Scientist: The target is a pyridoxamine 5'-phosphate oxidase family protein from Actinomycetes: MRHLATLTTLNTNGSPHVVPVGFTFDQPTLTARVITSGGSVKARNAAREGARAALCQVDGARWLTLSGQIRVLTDTEAVADAENRYARRYRIPKVNPQRVVLIMDVVKMMGRSA

The binder is a nanobody, numbered sequentially along its chain, and it starts as: QVQLQESGGGLVQAGGSLRLSCAAAGRLSSLSKMGWFRQAPGKEREFVGTMELENGKTYYADSVKGRFIISRDNAKNTVYLQMNSLKPEDTAVYYCAAVQKFDSDGFIELYWGQGTQVTVSS

The predicted pose of the binder on its target:
């Protein structure tokens, strides 16, 4: 569990919604992925046009913040790819027919590796 | 602080070639990766390719593998994108991106260039 992050999305009224998530980050493509249920607040927030979000992971003195635009993919291939990436980092995810993937196109990255 | 300047964009006929350049300026110690992304109007940003600067290892999107080649000139702190066998689908604004990691405190930052237009006509 030490590799969880917070995901911040914006509610309709502009207030922040902050929850813990697992995520994967593909550094060459600057793409972050969060798998979640499609009906969740984070998924509804990510589905709005122009949605922006931030992921922040803290591990002692090390931290990484990724931010950018976020969107939702529901197609079987995108979800399966995200599930495989999640399994390589964490564990095989529970079967969830309502699973979607939140895709963040990272435009800002900052952190401390030591 | 790092500034990235792309150049080499332009108009080219399908089947042609272009070479883009990305020159890095500023505090250049500890640049770890440089790469290319593109975005056509109304479309999401698309990864094109990246290079790990320490070892020269490159990664490419499937859509450009075999046609595009990333290289560098260490003397000029410049990364290039050689684009061969260009297709109309390659039309986009191409952006250079770089990741810097400062050795002394491990600080990490991502920088973007301003973009250069590539237009491939049939």
């Amino acid at each position: 569990m030490r590799h969880l992050a917070t995901l911040t999305t914006l509610n309709t009224n502009g207030s922040p919604h902050v929850v813990p998530v697992g995520f994967t980050f593909d550094q060459p493509t600057l793409t972050a992925r969060v798998i979640t249920s499609g009906g969740s607040v984070k998924a509804r927030n990510a589905a709005r046009e122009g949605a922006r979000a931030a992921l922040c992971q803290v591990d002692g003195a090390r931290w990484l913040t990724l931010s950018g635009q976020i969107r939702v993919l529901t197609d079987t291939e995108a979800v399966a790819d995200a599930e495989n990436r999640y399994a390589r980092r964490y564990r095989i995810p529970k079967v969830n027919p309502q699973r979607v993937v939140l895709i963040m196109d990272v435009v800002k990255m900052m952190g401390r590796s030591a | 602080q790092v500034q990235l300047q792309e150049s080499g964009g332009g108009l080219v006929q399908a089947g042609g070639s272009l070479r883009l350049s990305c020159a890095a300026a500023g505090r250049l110690s500890s640049l770890s990766k440089m790469g290319w992304f593109r975005q056509a109007p109304g479309k999401e940003r698309e990864f094109v390719g990246t290079m790990e600067l320490e070892n020269g290892k490159t990664y490419y999107a499937d859509s450009v593998k075999g046609r595009f080649i990333i290289s560098r000139d260490n003397a000029k702190n410049t990364v290039y994108l050689q684009m061969n066998s260009l297709k109309p689908e390659d039309t986009a604004v191409y952006y250079c991106a770089a990741v810097q990691k400062f050795d002394s405190d491990g600080f990490i930052e991502l920088y973007w260039g301003q973009g250069t237009q590539v237009t491939v006509s049939s």

Where does it sit?

Colleague: It covers two neighboring parts of the target: a helical patch at Q27, P28 and T29, followed by L30, and a strand from V106 to R112 that leads into a loop at S113. The binder's CDR3 runs along that strand, while CDR1, CDR2 and part of the framework face the helical patch. All the structures and effects here are computed, with no experiment to confirm them. Each candidate is compared with the baseline, the best design up to that point.

Scientist: What does K101E do in the binder's CDR3?

Colleague: It is predicted to impair binding. The lysine only brushes target S113, and the glutamate only brushes target Q27. Such faint contacts don't explain the drop, though the reversal of charge may matter.

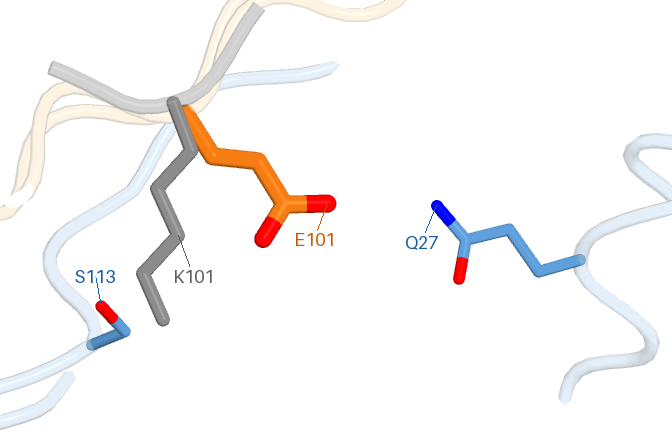
K101E near target Q27 and S113, with the old side chain in gray, the new one in orange and target residues in blue. Here and below, any dashes link polar atoms that lie close in one sampled model; the description keeps to bonds found in a majority of the models.

Scientist: And K101R, at the same position?

Colleague: That substitution is predicted to be neutral. Arginine keeps the positive charge and the same glancing contact with target S113, so its broader tip seems to add nothing. The baseline keeps lysine.

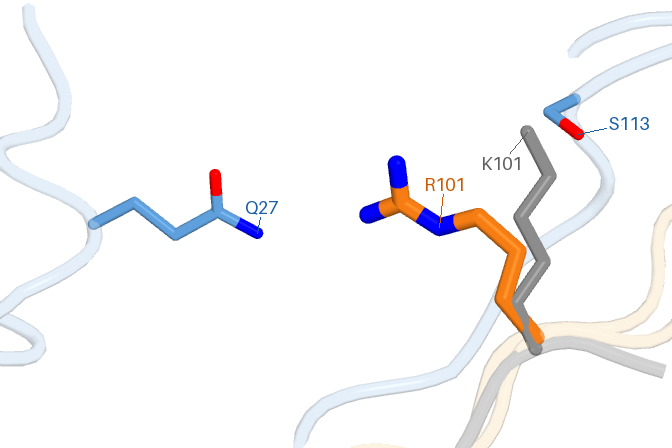
K101R with target Q27 and S113.

Scientist: Further along CDR3, how does L110Y fare?

Colleague: This candidate is far less likely to bind, by the model. The binder's leucine nestles against target L30, V107, K108 and M109, and its backbone hydrogen-bonds to that of M109. With tyrosine, the binder cannot be placed reliably, so there are no new contacts to read. A plausible inference is that the ring is too bulky for this space.

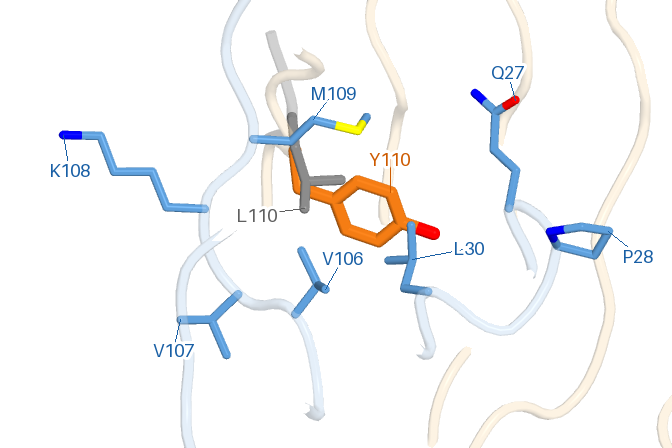
L110Y laid onto the earlier design's pose, with target L30 and V106 to M109 among the residues drawn.

Scientist: What about D105V, also in CDR3?

Colleague: It is expected to reduce affinity. The binder's aspartate forms a salt bridge with target R112, and its backbone hydrogen-bonds to the same residue. Valine makes no lasting contact with the target. The cause could be those lost interactions, or a branched, nonpolar side chain sitting poorly in this loop.

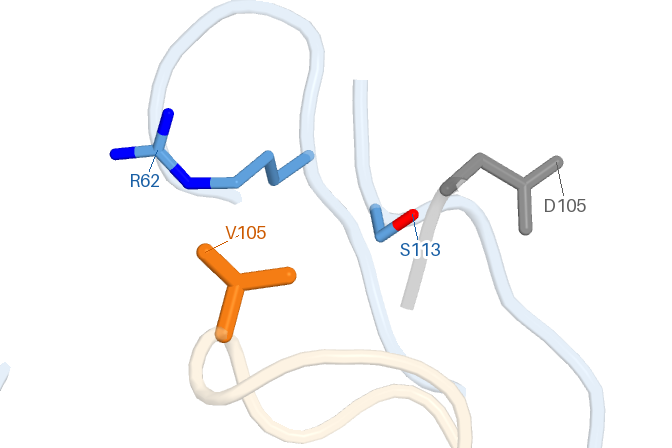
D105V with target R62 and S113, the old binder laid onto the new pose.

Scientist: What happens with K101D in the binder?

Colleague: By the score, it is inferior. The lysine's light touch on target S113 disappears, and aspartate finds no stable partner. With both acids unfavorable and arginine tolerated, I infer that this position prefers positive to negative charge, although no direct contact shows why.

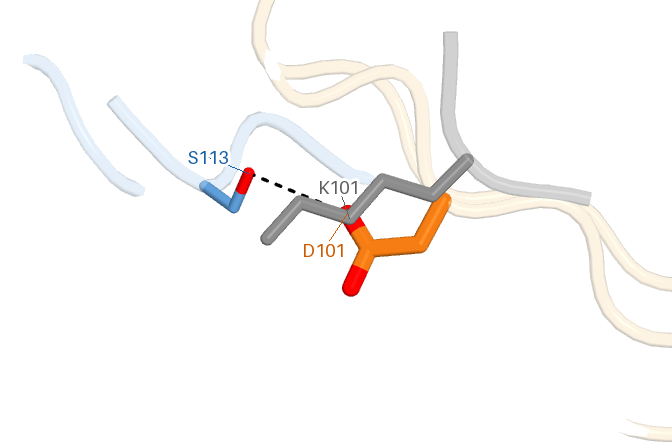
K101D with target S113.

Scientist: How does the binder take L110M?

Colleague: The predicted effect is strongly deleterious. Leucine's packing against target L30 and the strand around M109 gives way to a complex too uncertain to interpret. Methionine is hydrophobic and similar in size, but unbranched and more flexible, which suggests that hydrophobicity alone isn't enough here.

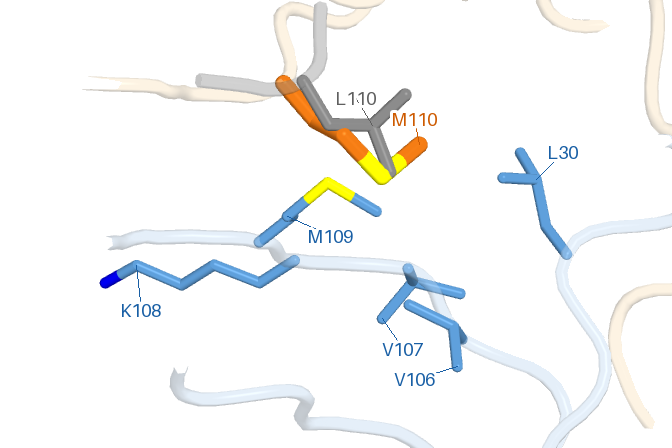
L110M with target L30 and V106 to M109.

Scientist: What comes of G106T in CDR3?

Colleague: It is predicted to weaken binding. Threonine keeps the glycine's backbone-to-backbone hydrogen bond with target S113 but gives up a further bond to that residue. Elsewhere, binder D105 loses its backbone bond to target R112, and binder L110 loses both its packing with target K108 and its backbone bond to M109. Glycine can adopt backbone angles that other residues resist, so replacing it may shift the loop along the strand.

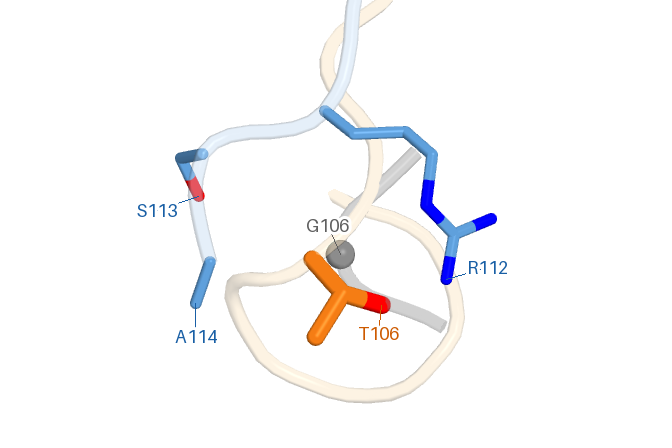
G106T with target R112, S113 and A114.

Scientist: And if the binder carries L110N?

Colleague: Expected affinity falls sharply. The model finds no dependable arrangement for the complex, where leucine had a defined seat among target L30, V107, K108 and M109. Asparagine branches much as leucine does but ends in a polar amide, which probably suits these largely nonpolar surroundings poorly.

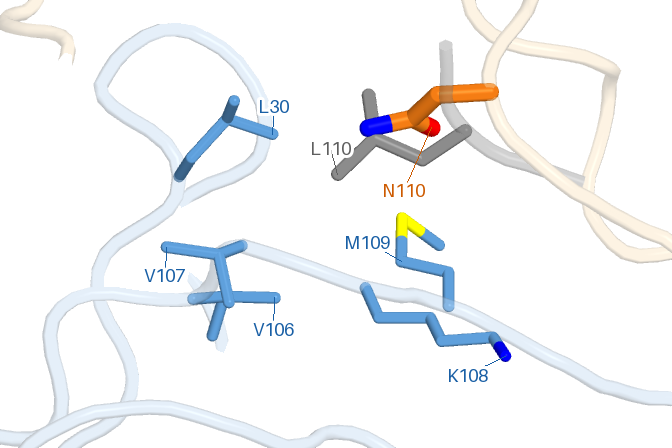
L110N with target L30 and V106 to M109.

Scientist: What does D105N do to the binder?

Colleague: The model finds it about as likely to bind as the baseline. Yet asparagine, like valine, loses the salt bridge and backbone bond to target R112 and holds no consistent contact. So the salt bridge looks dispensable, and valine's penalty more likely reflects its shape or nonpolar character. Aspartate stays.

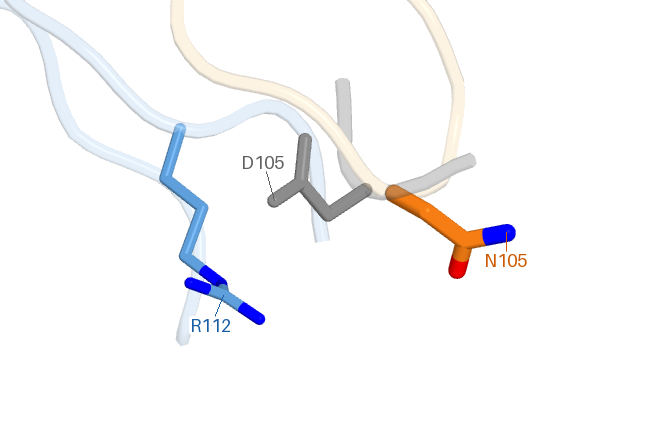
D105N with target R112.

Scientist: How about F107Y in CDR3?

Colleague: No real change in affinity is expected. Phenylalanine grazes target G111 and R112, and tyrosine grazes those and M110. The added hydroxyl gains no hydrogen bond to the target, and the candidate isn't carried forward.

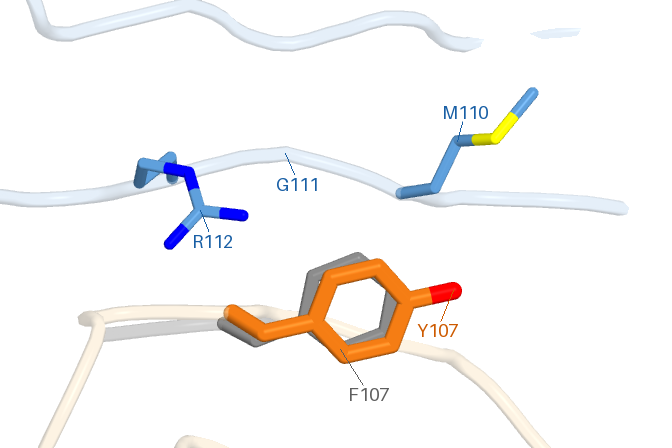
F107Y with target M110, G111 and R112.

Scientist: Over in CDR1, what is the effect of K33L?

Colleague: It is predicted to improve binding greatly, and it becomes the baseline. Lysine rests against target Q27, whereas leucine contacts both Q27 and P28. Binder T50 also gains a hydrogen bond to the backbone of target P28. I infer that a nonpolar side chain suits the proline ring better than a charged one and lets the binder settle onto the helical patch.

The gain comes despite losses in the framework. Binder E44 leaves target R71, and binder R45 loses its hydrogen bond to the backbone of target L30 and its packing against the target's own D105.

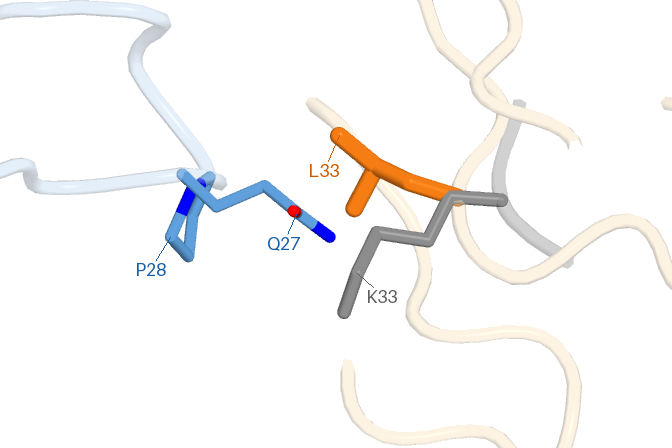
K33L with target Q27 and P28.

Scientist: On that baseline, what does G106Q do in CDR3?

Colleague: It makes the candidate less likely to bind, by the model. Glutamine retains the backbone pairing with target S113 and adds packing against A114, but glycine's further bond to S113 goes. As with threonine, binder L110 loses its backbone bond to target M109. That shared loss suggests that a side chain here disturbs how CDR3 lies against the strand.

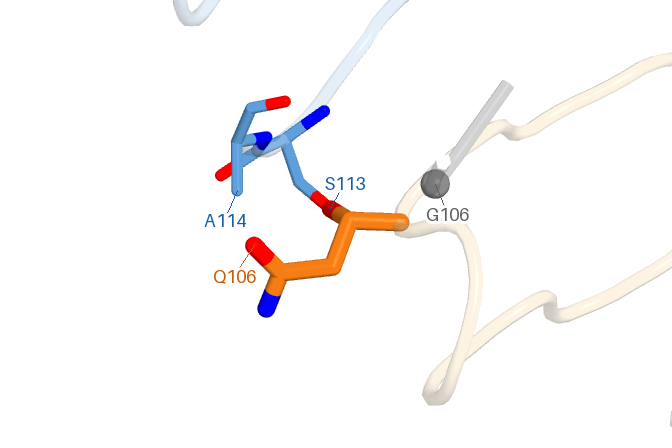
G106Q with target S113 and A114.

Scientist: What about V99I, near the start of CDR3?

Colleague: That one is predicted to be beneficial, and it joins K33L in the baseline. Valine lies against target M109; isoleucine keeps that contact and also reaches target Q27. Its extra carbon probably fills space between the strand and the helical patch while preserving valine's branching.

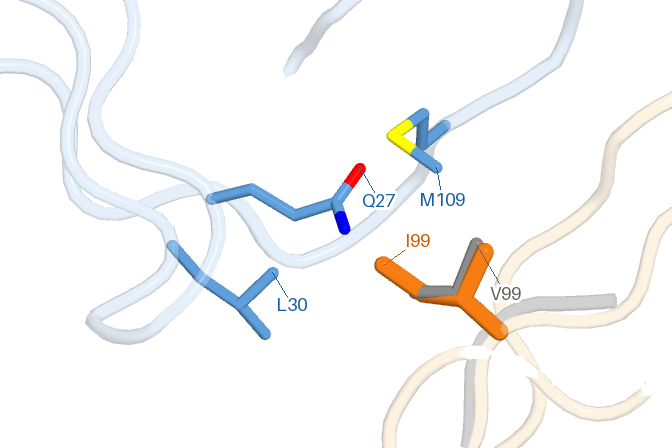
V99I with target Q27, L30 and M109.

Scientist: In CDR2, how does Y59F compare?

Colleague: It is level with the baseline by the score. Either ring sits against target P28, a common pairing of an aromatic with proline. The hydroxyl appears to contribute little, but removing it gains nothing, so tyrosine remains.

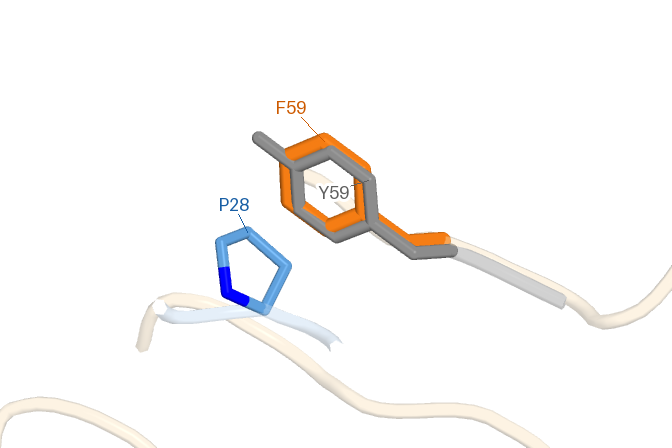
Y59F with target P28.

Scientist: And the binder substitution F107L?

Colleague: The prediction is neutral. In the current baseline, phenylalanine leans on target W63, while leucine only skims target G111 and R112. Giving up the aromatic contact has no clear cost, which suggests that this side chain carries little of the interface. The baseline is unchanged.

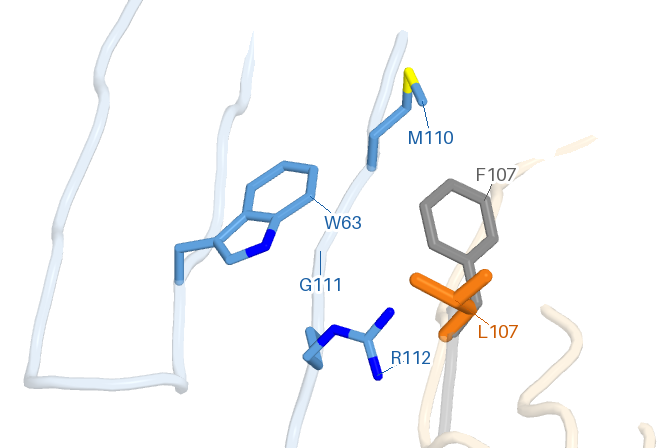
F107L with target W63, M110, G111 and R112.

Scientist: What does L110I do in CDR3?

Colleague: It is expected to reduce affinity severely. Isoleucine still meets target L30, V107, K108 and M109, but the backbone hydrogen bond to M109 is gone. Other contacts rearrange: binder I99 gains target L30, and binder F102 gains target R112 and S113. Meanwhile, binder L33 loses target Q27, binder T50 stops packing against target P28, and binder D105 loses its backbone bond to target R112.

Isoleucine branches closer to the backbone than leucine does, which may push the binder out of alignment. Taken with tyrosine, methionine and asparagine, this points to a need for leucine's particular shape as well as its nonpolar surface.

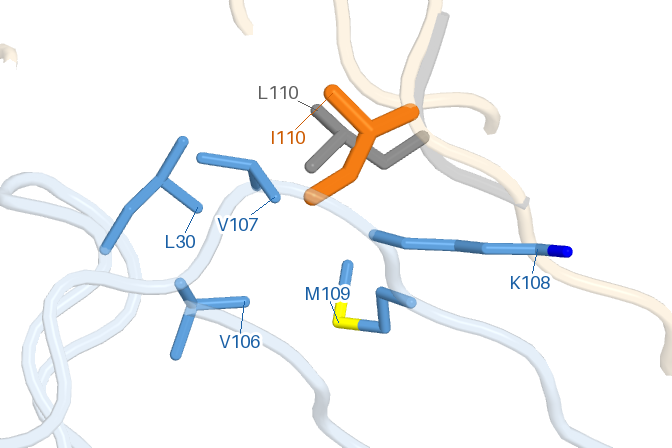
L110I with target L30 and V106 to M109.

Scientist: Which design comes out best overall?

Colleague: The one carrying K33L and V99I. By the model, it is far more likely to bind than the starting nanobody, and its interface is predicted with confidence. Its sequence is: QVQLQESGGGLVQAGGSLRLSCAAAGRLSSLSLMGWFRQAPGKEREFVGTMELENGKTYYADSVKGRFIISRDNAKNTVYLQMNSLKPEDTAVYYCAAIQKFDSDGFIELYWGQGTQVTVSS

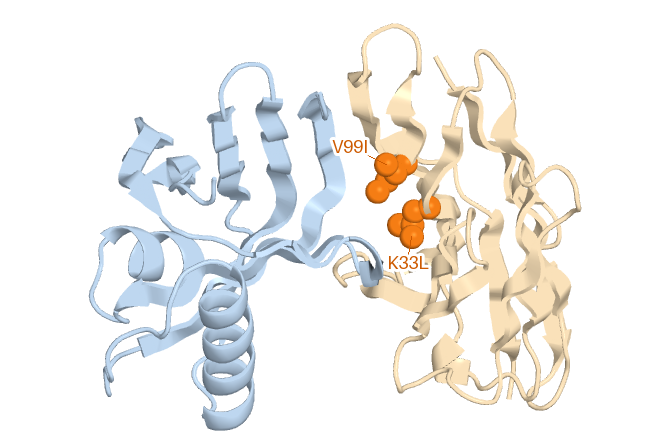
The whole final complex, with the target in pale blue, the binder in pale orange and the side chains changed by K33L and V99I as orange spheres.

Scientist: So what does this target want from a binder?

Colleague: The predictions favor a CDR3 whose backbone pairs with the target's strand and the loop after it: binder L110 with target M109, binder I108 with target G111, and binder G106 with target S113. Leucine at binder position 110 is preferred over every alternative tried, and so is glycine at 106.

Around the helical patch, they favor nonpolar packing, with binder L33 against target Q27 and P28, and binder I99 spanning target Q27 and M109. Tyrosine or phenylalanine serves at binder position 59, against target P28. The binder's F37, F47, T50 and W112 complete the contact around target P28 to L30 and V107, though their tolerance for change is untested.

Elsewhere on the binder there is more freedom: lysine or arginine at 101, aspartate or asparagine at 105, and phenylalanine, tyrosine or leucine at 107. The predictions argue against an acid at 101, valine at 105 and a return to lysine at 33, and against changes at 106 or 110 that loosen the backbone pairing, even when they add contacts elsewhere.